The target is a LuxR family transcriptional regulator from Bacteroidota.

Target sequence: MTDEHRIQQRLAEIAAVADSMPGVVIVLNDDCRRVLYMSARGLAELGTTLAEVTALGEEYYARYFNPDEAHEYVPKVVGLLERNDLSYTVTFFQQVRTGPQGCFELHLSTARVLLQGQQGRPLLTICLSCRIDPDSHITTKVQRLLDENTFLRAHAARFAGLTKRERQVLAGISRGLSSGELAEALFISAQTVDTHRRNLRQKLQTTSAFELGQYARAFDLI

Starting minibinder sequence: MDEDEEFDRKYYSIVWKLQLEYRRGNRELKRAFEKFFRKHGFSDEELEELYELRDRKLLKKFWRIYKKHEKELEEIEREVRRELR

Computed backbone of the complex, before any changes:
């Protein structure tokens, strides 16, 4: 029995039951760069057809997923393929949209190798993806943590350039302290606080109070 | 700018190629591509960080060099794969 026949048989078996599952069922090819099957729930959520999503190949990821998250799950999926153990699973969050102009919605996804070939290599990977209720309090907390992690990775080099005093001033600014209140708390002059405020803004390349707050939260100063 | 938009469209193909073909590829393929990118201004530390996918600016630097030299890199890939048979 050829590997292609084994693939088609397994896809037929999955397709026979996938629409009964409460989540989206997705089956990917040997290197996870092409969707070979997606259940009706998933096709409806993405506003597409199986033929269209299969034809996309790896552009599927750019079309429907947030690129800022690729570093989280692509290495996990590649590690899954390298491990090639039918009993091993990986789990990750994904932000999914209905197209390049759609809003992202949070999903919890899990994946495993579904089928191995005659030489033992992976042939199929199956993913189950569940949309998380957007109105849930837990969804809001998860989204905030994901945003902070993304910010941390993108801005670590700039943050590393701050002195201890600049970090203390940044923390105070983010808590709403005035230069005078900071000067008192840090036992330095208000003029010195103002110098630190200018220097940290130059090093972080921003004057935005919102972005300064992002630095303070992402790097655990507050 | 069209360059930033083009990079965003190609982002996943770059990520998958780095992980599946260069990192996971045979030792000779990885060595050949790393030698090529060292010649084009990548340090050893940058190559290791590139595979971690955590530095978007570094991924963009990789993509610009890859796109500029795509034909030469495809020849390298083809030659290495032929020799492994």
């Amino acid at each position: 029995m050829t590997d292609e026949h084994r693939i088609q048989q397994r896809l037929a078996e999955i397709a026979a039951v996938a629409d009964s599952m409460p989540g989206v069922v997705i089956v990917l090819n040997d290197d996870c760069r092409r969707v070979l099957y997606m259940s009706a729930r998933g096709l409806a959520e993405l506003g597409t057809t199986l033929a269209e999503v299969t034809a996309l190949g790896e552009e599927y990821y750019a079309r429907y997923f947030n690129p800022d998250e690729a570093h989280e799950y692509v290495p996990k999926v590649v590690g899954l393929l390298e491990r090639n153990d039918l009993s091993y699973t990986v789990t990750f969050f994904q932000q999914v949209r209905t197209g390049p102009q759609g809003c992202f919605e949070l999903h919890l996804s899990t994946a495993r190798v579904l089928l191995q070939g005659q030489q033992g290599r992976p042939l199929l990977t199956i993913c189950l993806s569940c949309r998380i209720d957007p109105d849930s309090h837990i969804t809001t907390k998860v989204q905030r943590l994901l945003d902070e992690n993304t910010f941390l990775r993108a801005h670590a080099a700039r943050f590393a350039g701050l002195t201890k005093r600049e970090r203390q001033v940044l923390a105070g600014i983010s808590r709403g302290l005035s230069s005078g209140e900071l000067a008192e708390a840090l036992f330095i002059s208000a003029q010195t606080v103002d110098t630190h405020r200018r220097n940290l803004r130059q090093k972080l390349q921003t004057t935005s109070a919102f972005e300064l707050g992002q630095y303070a939260r992402a790097f655990d100063l507050i | 700018m069209d360059e930033d938009e083009e990079f965003d469209r190609k982002y996943y193909s770059i990520v998958w190629k780095l992980q599946l073909e260069y990192r996971r590829g045979n030792r000779e393929l990885k060595r050949a591509f790393e030698k090529f990118f060292r010649k084009h201004g990548f340090s050893d530390e940058e190559l290791e960080e590139l595979y971690e996918l955590r530095d978007r600016k570094l991924l963009k630097k990789f993509w610009r060099i890859y796109k500029k030299h795509e034909k030469e890199l495809e020849e390298i890939e083809r030659e290495v794969r032929r020799e492994l048979r």

Every structure and outcome here is computed, and none has been confirmed by experiment.

Could you say whether R9I+L53Q is a favourable change to the binder? No, it is predicted to be unfavourable, and the starting sequence remains the working design. The swaps remove a charge from helix 1 and make a loop leucine polar. Neither version can be placed reliably on the target, so contacts cannot tell us why.

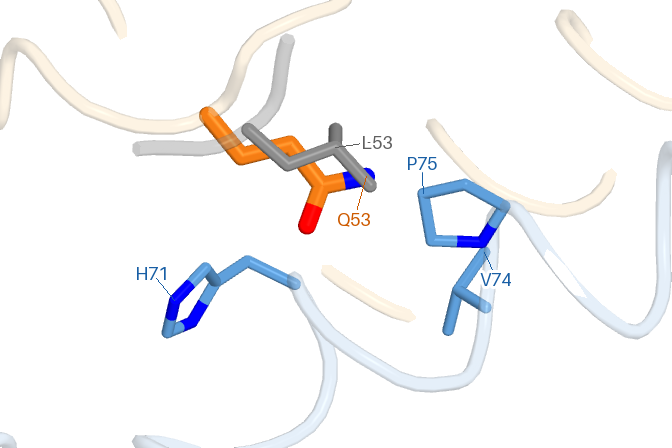
The L53Q swap beside target His71, Val74 and Pro75, with the old side chain gray, the new one orange and target residues blue. Only one of the repeated predictions is pictured each time, with dashes for its possible hydrogen bonds; the description keeps to bonds found in a majority of the models.

Is R24L harmful or helpful? Helpful, by prediction, and we keep it. The binder now takes a definite position, with Leu24 in a loop resting against target Val78 and Glu82. A nonpolar side chain plausibly suits the valine better than a charged one does.

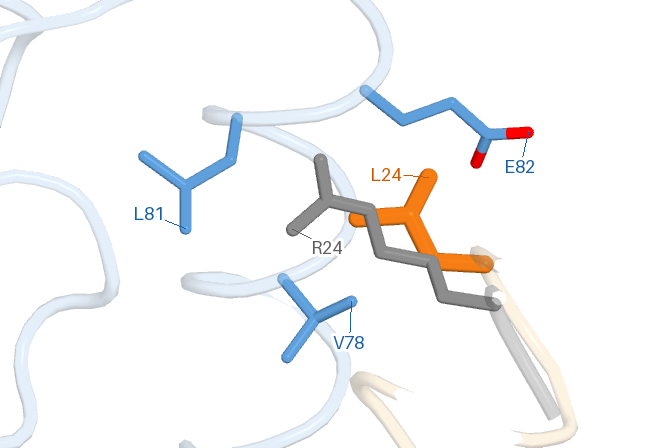
R24L with target Val78, Leu81 and Glu82.

Is W16F+E21W neutral as far as binding goes? No, it is predicted to be beneficial, and both helix 1 swaps carry forward. Binder Phe16 keeps the tryptophan's contacts with target Arg33, Tyr61, Val74 and Val78, giving up Cys32 and Val77. Binder Glu21 only grazes target Arg33, and its replacement finds no lasting partner. Meanwhile, binder Lys10 gains a salt bridge to target Glu59, and binder Tyr12 trades target Ala62 for Asn66 and Val74. The smaller ring may let the helix settle, but neither swap is tested alone.

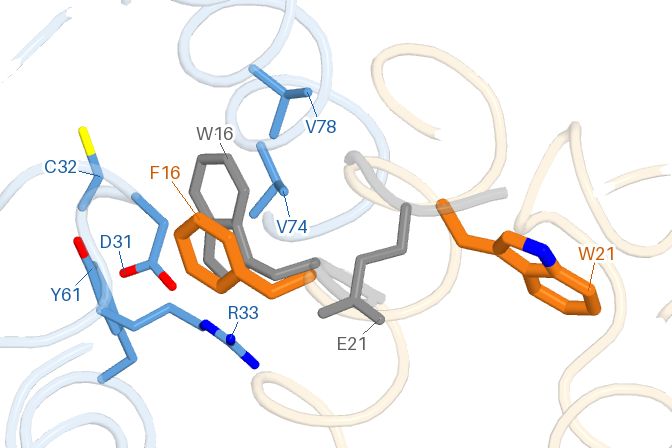
W16F+E21W, with the old binder laid onto the new pose, near target Cys32, Arg33, Tyr61, Val74 and Val78.

Would you call the Y12F mutant better, worse or a tie? A predicted tie, so Tyr12 stays. Both rings lie against target Tyr61, Phe65, Asn66, Pro67, Ala70 and Val74. Phenylalanine loses the hydrogen bond to the target's Asn66 backbone but reaches its Tyr73, while binder Gln19 leaves target Val74. The hydroxyl seems dispensable.

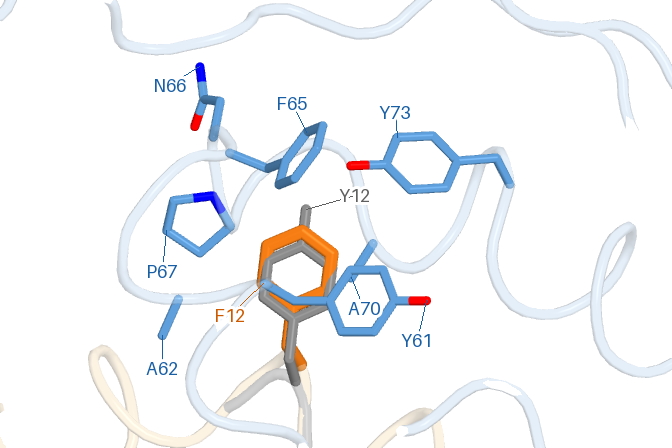
Y12F among target Tyr61, Phe65, Asn66, Pro67, Ala70 and Tyr73.

Does R23D+E49L raise binding? It doesn't; predicted binding falls sharply, and the pair is dropped. Binder Arg23, on helix 1, hydrogen bonds to the target's Pro75 backbone, leans on its Val78 and forms a salt bridge with its Glu82. Binder Glu49, on helix 3, has no stable partner. The mutant has no dependable placement, perhaps because aspartate cannot replace arginine's bonds and brings a like charge toward that Glu82.

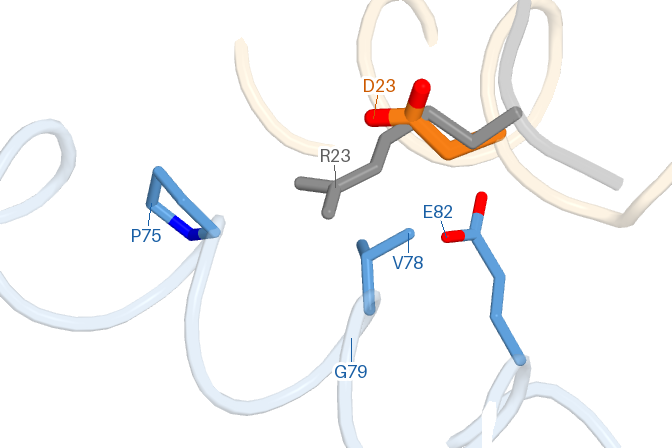
R23D beside target Pro75, Val78, Gly79 and Glu82.

What should we expect of Y11I+Y12S+R23L+E49P relative to the working design? Binding is predicted to be greatly impaired, and nothing is kept. The binder loses the Tyr11 ring that meets target Pro67 and Ala70, the broad contact of its own Tyr12, and the polar bonds of its Arg23. Proline may also disturb helix 3. The mutant no longer settles convincingly, and we cannot single out one culprit.

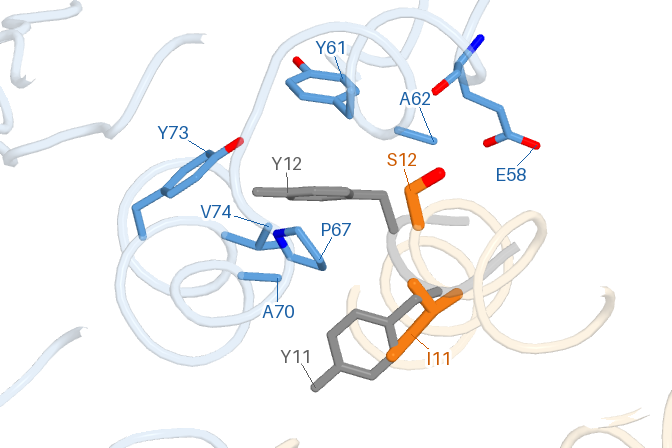
Y12S+Y11I, laid onto the earlier design's pose, near target Tyr61, Pro67, Ala70 and Val74.

Can you tell me whether Y12L is favourable for binding? No, it is computed to be strongly unfavourable, and we discard it. With the ring gone from the patch around target Tyr61 and Phe65, the binder's position becomes uncertain. Since phenylalanine is tolerated, this site probably needs a broad aromatic face that leucine, though hydrophobic, cannot supply.

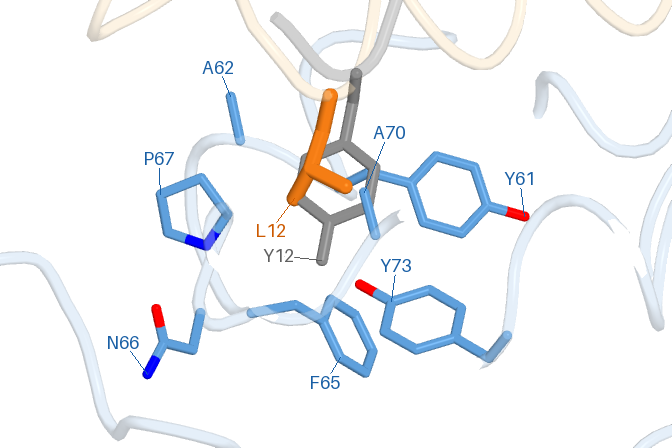
Y12L among target Tyr61, Phe65, Asn66, Pro67 and Ala70.

Does R23H harm or help? It harms predicted binding badly, so Arg23 stays. Again no reliable pose emerges, and this time the position is tested alone. Histidine is shorter and mostly uncharged, so, like aspartate and leucine, it probably cannot span the target's Pro75 backbone and Glu82.

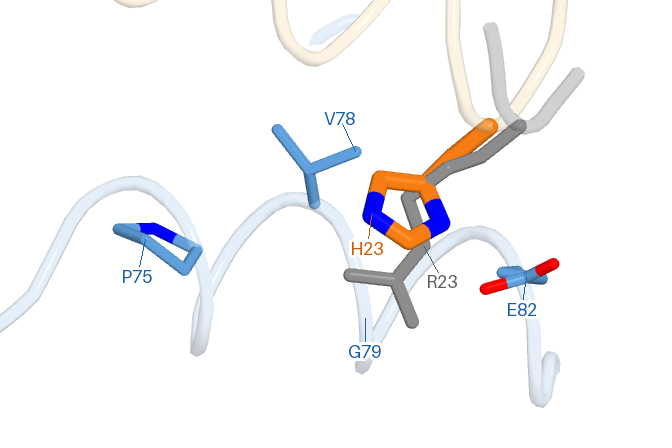
R23H beside target Pro75, Val78, Gly79 and Glu82.

Is L84E a neutral change? No, it is modelled as beneficial and joins the working design. Neither side chain at this helix 4 position stays in touch with the target. Binder Phe16 gains contact with target Cys32, but the contacts do not explain how this swap brings that about.

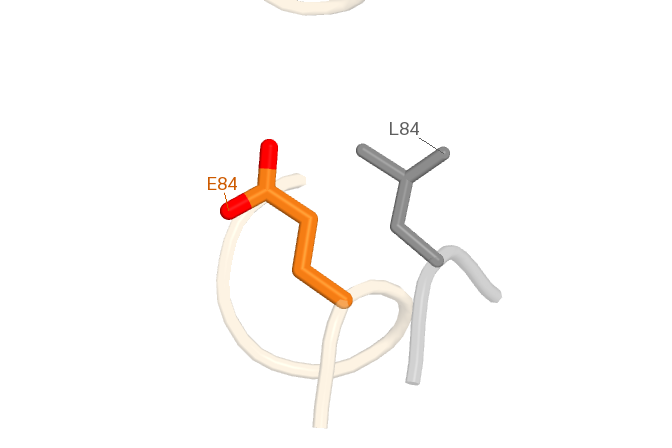
L84E, with no target residue close enough to draw.

Better, worse or tie: which is Y12F+L24Y? Worse, in the prediction, and the working design stands. Binder Phe12 again forfeits the hydrogen bond while adding target Ala62 and Tyr73. Binder Leu24 touches target Val78, Leu81 and Glu82, whereas tyrosine keeps only Leu81 and reaches Pro122. Binder Phe16 and Arg23 also lose target Tyr73 and Val78, respectively. Given the earlier tie for Y12F, the bulkier Tyr24 may fit poorly in this pose.

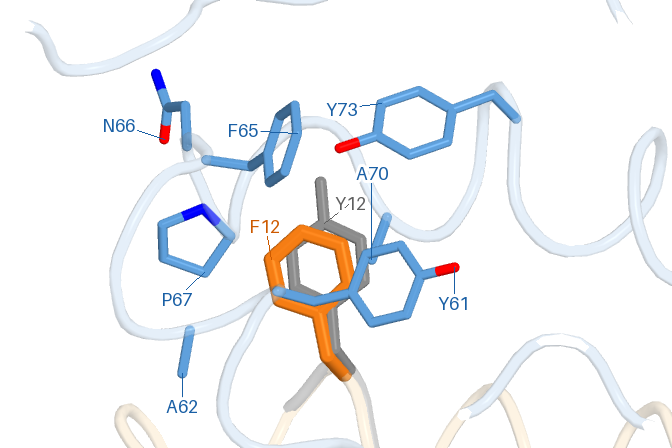
Y12F with target Tyr61, Ala62, Phe65, Asn66 and Tyr73.

Does Y12F+Q19S+L20R+L24Y raise binding? It does, as computed, and all four swaps carry forward. The binder shifts on the target. Its Phe12 leaves the target's Phe65 to Pro67 loop and sits against Cys32, Arg33, Tyr61, Tyr73 and Val74. Binder Ser19 retains target Pro75 and Val78 but releases Val74. Binder Arg20 keeps target Val78 and exchanges leucine's contacts with Asp31 and Arg33 for a salt bridge to Glu82. Binder Tyr24 now hydrogen bonds to the target's Pro75 backbone and covers its Val78, Gly79 and Glu82.

Elsewhere, binder Lys10 switches from target Glu59 to Glu58, and binder Tyr11 gains packing and a backbone hydrogen bond at target Tyr61, which binder Phe16 leaves. The swaps at 19 and 20 apparently allow an arrangement that suits a pair just predicted to be harmful.

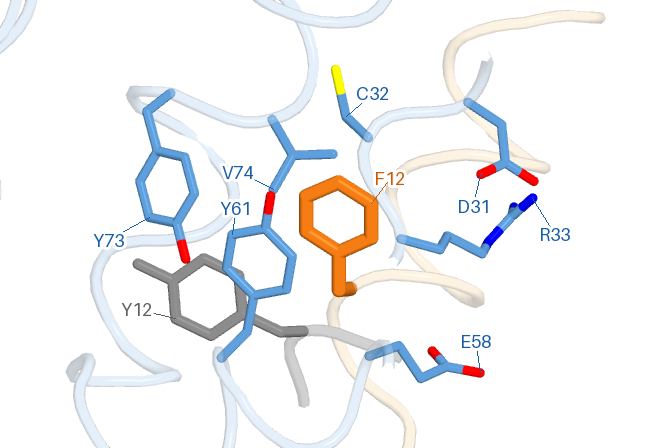
Y12F with target Cys32, Arg33, Tyr61, Tyr73 and Val74.

How should R82E compare with the working design? Expected binding is comparable, and the swap is left out. Neither residue at this helix 4 site engages the target, which may be why reversing the charge matters so little.

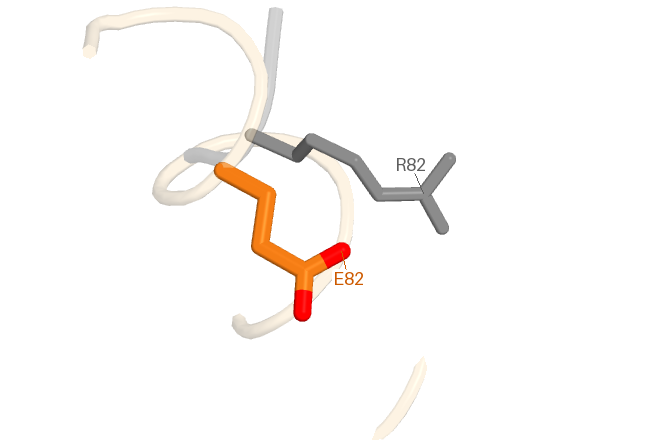
R82E, with no target residue near enough to show.

Could you say whether S13N+E49L is favourable? No, the prediction is very unfavourable, and we keep neither swap. Binder Ser13 hydrogen bonds to target Arg33 and Glu58; asparagine bonds to the first but merely touches the second. In the shifted pose, binder Glu49 meets target Thr163, bonds to the Lys164 backbone and pairs with Arg167, all of which leucine loses. Binder Phe12 and Leu53 also slip from target Cys32 and His71, respectively. Either swap could be responsible.

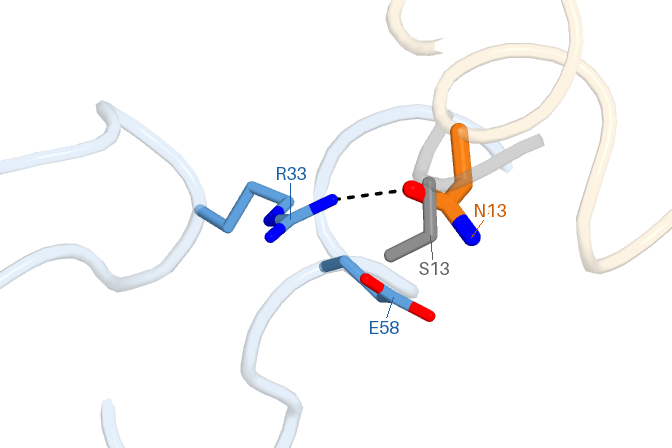
S13N beside target Arg33 and Glu58.

Is D8I+S13Y+E48Y+E52Y harmful or helpful? Harmful, according to the prediction, so it is set aside. Binder position 8 goes from brushing target Ala62 to resting on Pro67, and binder position 52 stays marginal. Binder Tyr13 leans on target Arg33 without serine's hydrogen bonds, and binder Tyr48 loses glutamate's salt bridge to target Lys164. The added bulk seems a poor exchange for those polar bonds.

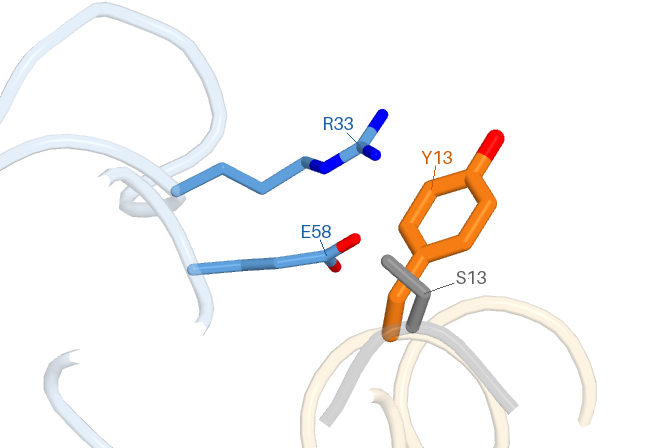
S13Y beside target Arg33 and Glu58.

Is K10S neutral for binding? No, it is predicted to be severely detrimental, and Lys10 stays. Short, uncharged serine loses the salt bridge to target Glu58. Binder Tyr11, Phe12 and Ser13 each lose an interaction too, suggesting that the bridge steadies this whole turn of helix.

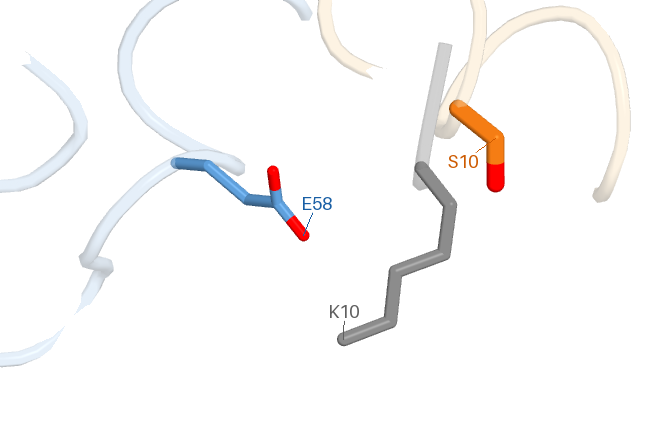
K10S beside target Glu58.

Would you rate F62Y better, worse or a tie? A computed tie, so Phe62 remains. Neither ring on helix 4 holds a contact with the target, so the added hydroxyl presumably has little to offer.

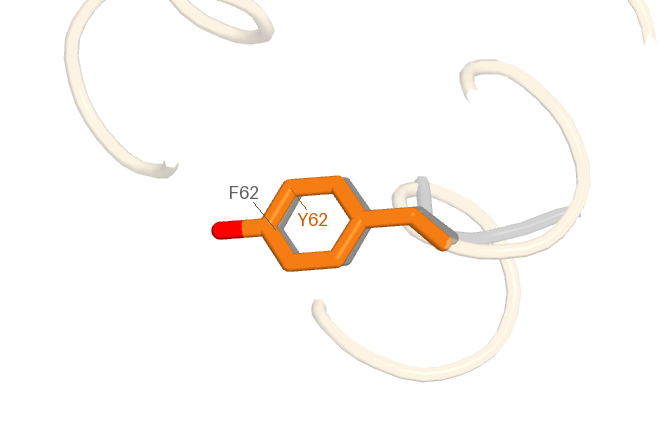
F62Y, with no target residue within drawing distance.

Does K17Q+Y22F raise binding? It does, in the prediction, and we adopt both swaps. They remove a charge and a hydroxyl from helix 1, at positions with no persistent target contact before or after. Binder Arg20 even loses its bridge to target Glu82, and binder Arg23 leaves target Pro75, so the contacts leave this gain unexplained.

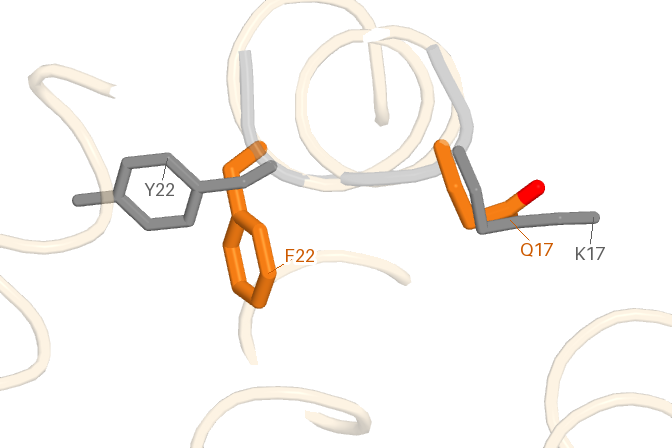
K17Q+Y22F, with no target residue close enough to draw.

This mutant is the best design overall, with a confidently modelled interface and far better predicted binding than the start.

Final sequence: MDEDEEFDRKYFSIVFQLSRWFRYGNRELKRAFEKFFRKHGFSDEELEELYELRDRKLLKKFWRIYKKHEKELEEIEREVRREER

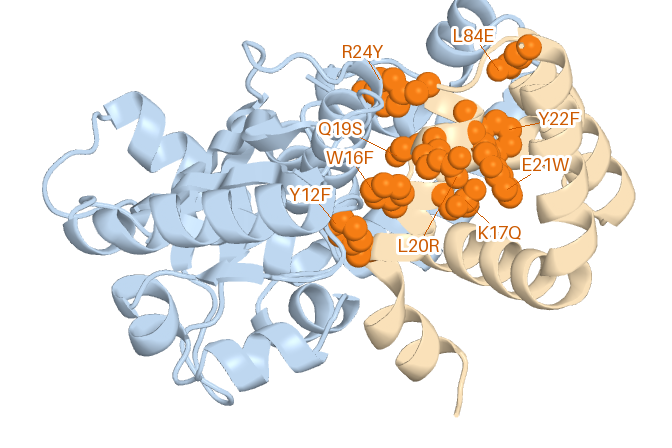
The whole final complex, with the target pale blue, the binder pale orange and side chains that differ from the start as orange spheres.

What, then, does this target want? The predictions favour a binder whose helix 1 lays aromatic rings at 11, 12 and 16, with Val15 alongside, across target Tyr61, Ala70, Val74 and Val78. Beside them they favour positive Arg9 and Lys10, facing target Glu59 and Glu58, and a small hydrogen-bonding serine at binder position 13. Binder Ser19 and Tyr24 cover target Pro75 and Val78, though that tyrosine is favoured only in company with the swaps at 19 and 20. Acidic binder residues 48 and 49 meet the region around target Lys164, while binder Leu53 and Arg54 rest on target His71.

The predictions argue against losing the ring at binder position 12 or the charge at 10 and, less certainly, against enlarging 13 or removing the acids at 48 and 49. They also disfavour replacing binder Arg23, although that evidence comes entirely from before the pose shifts.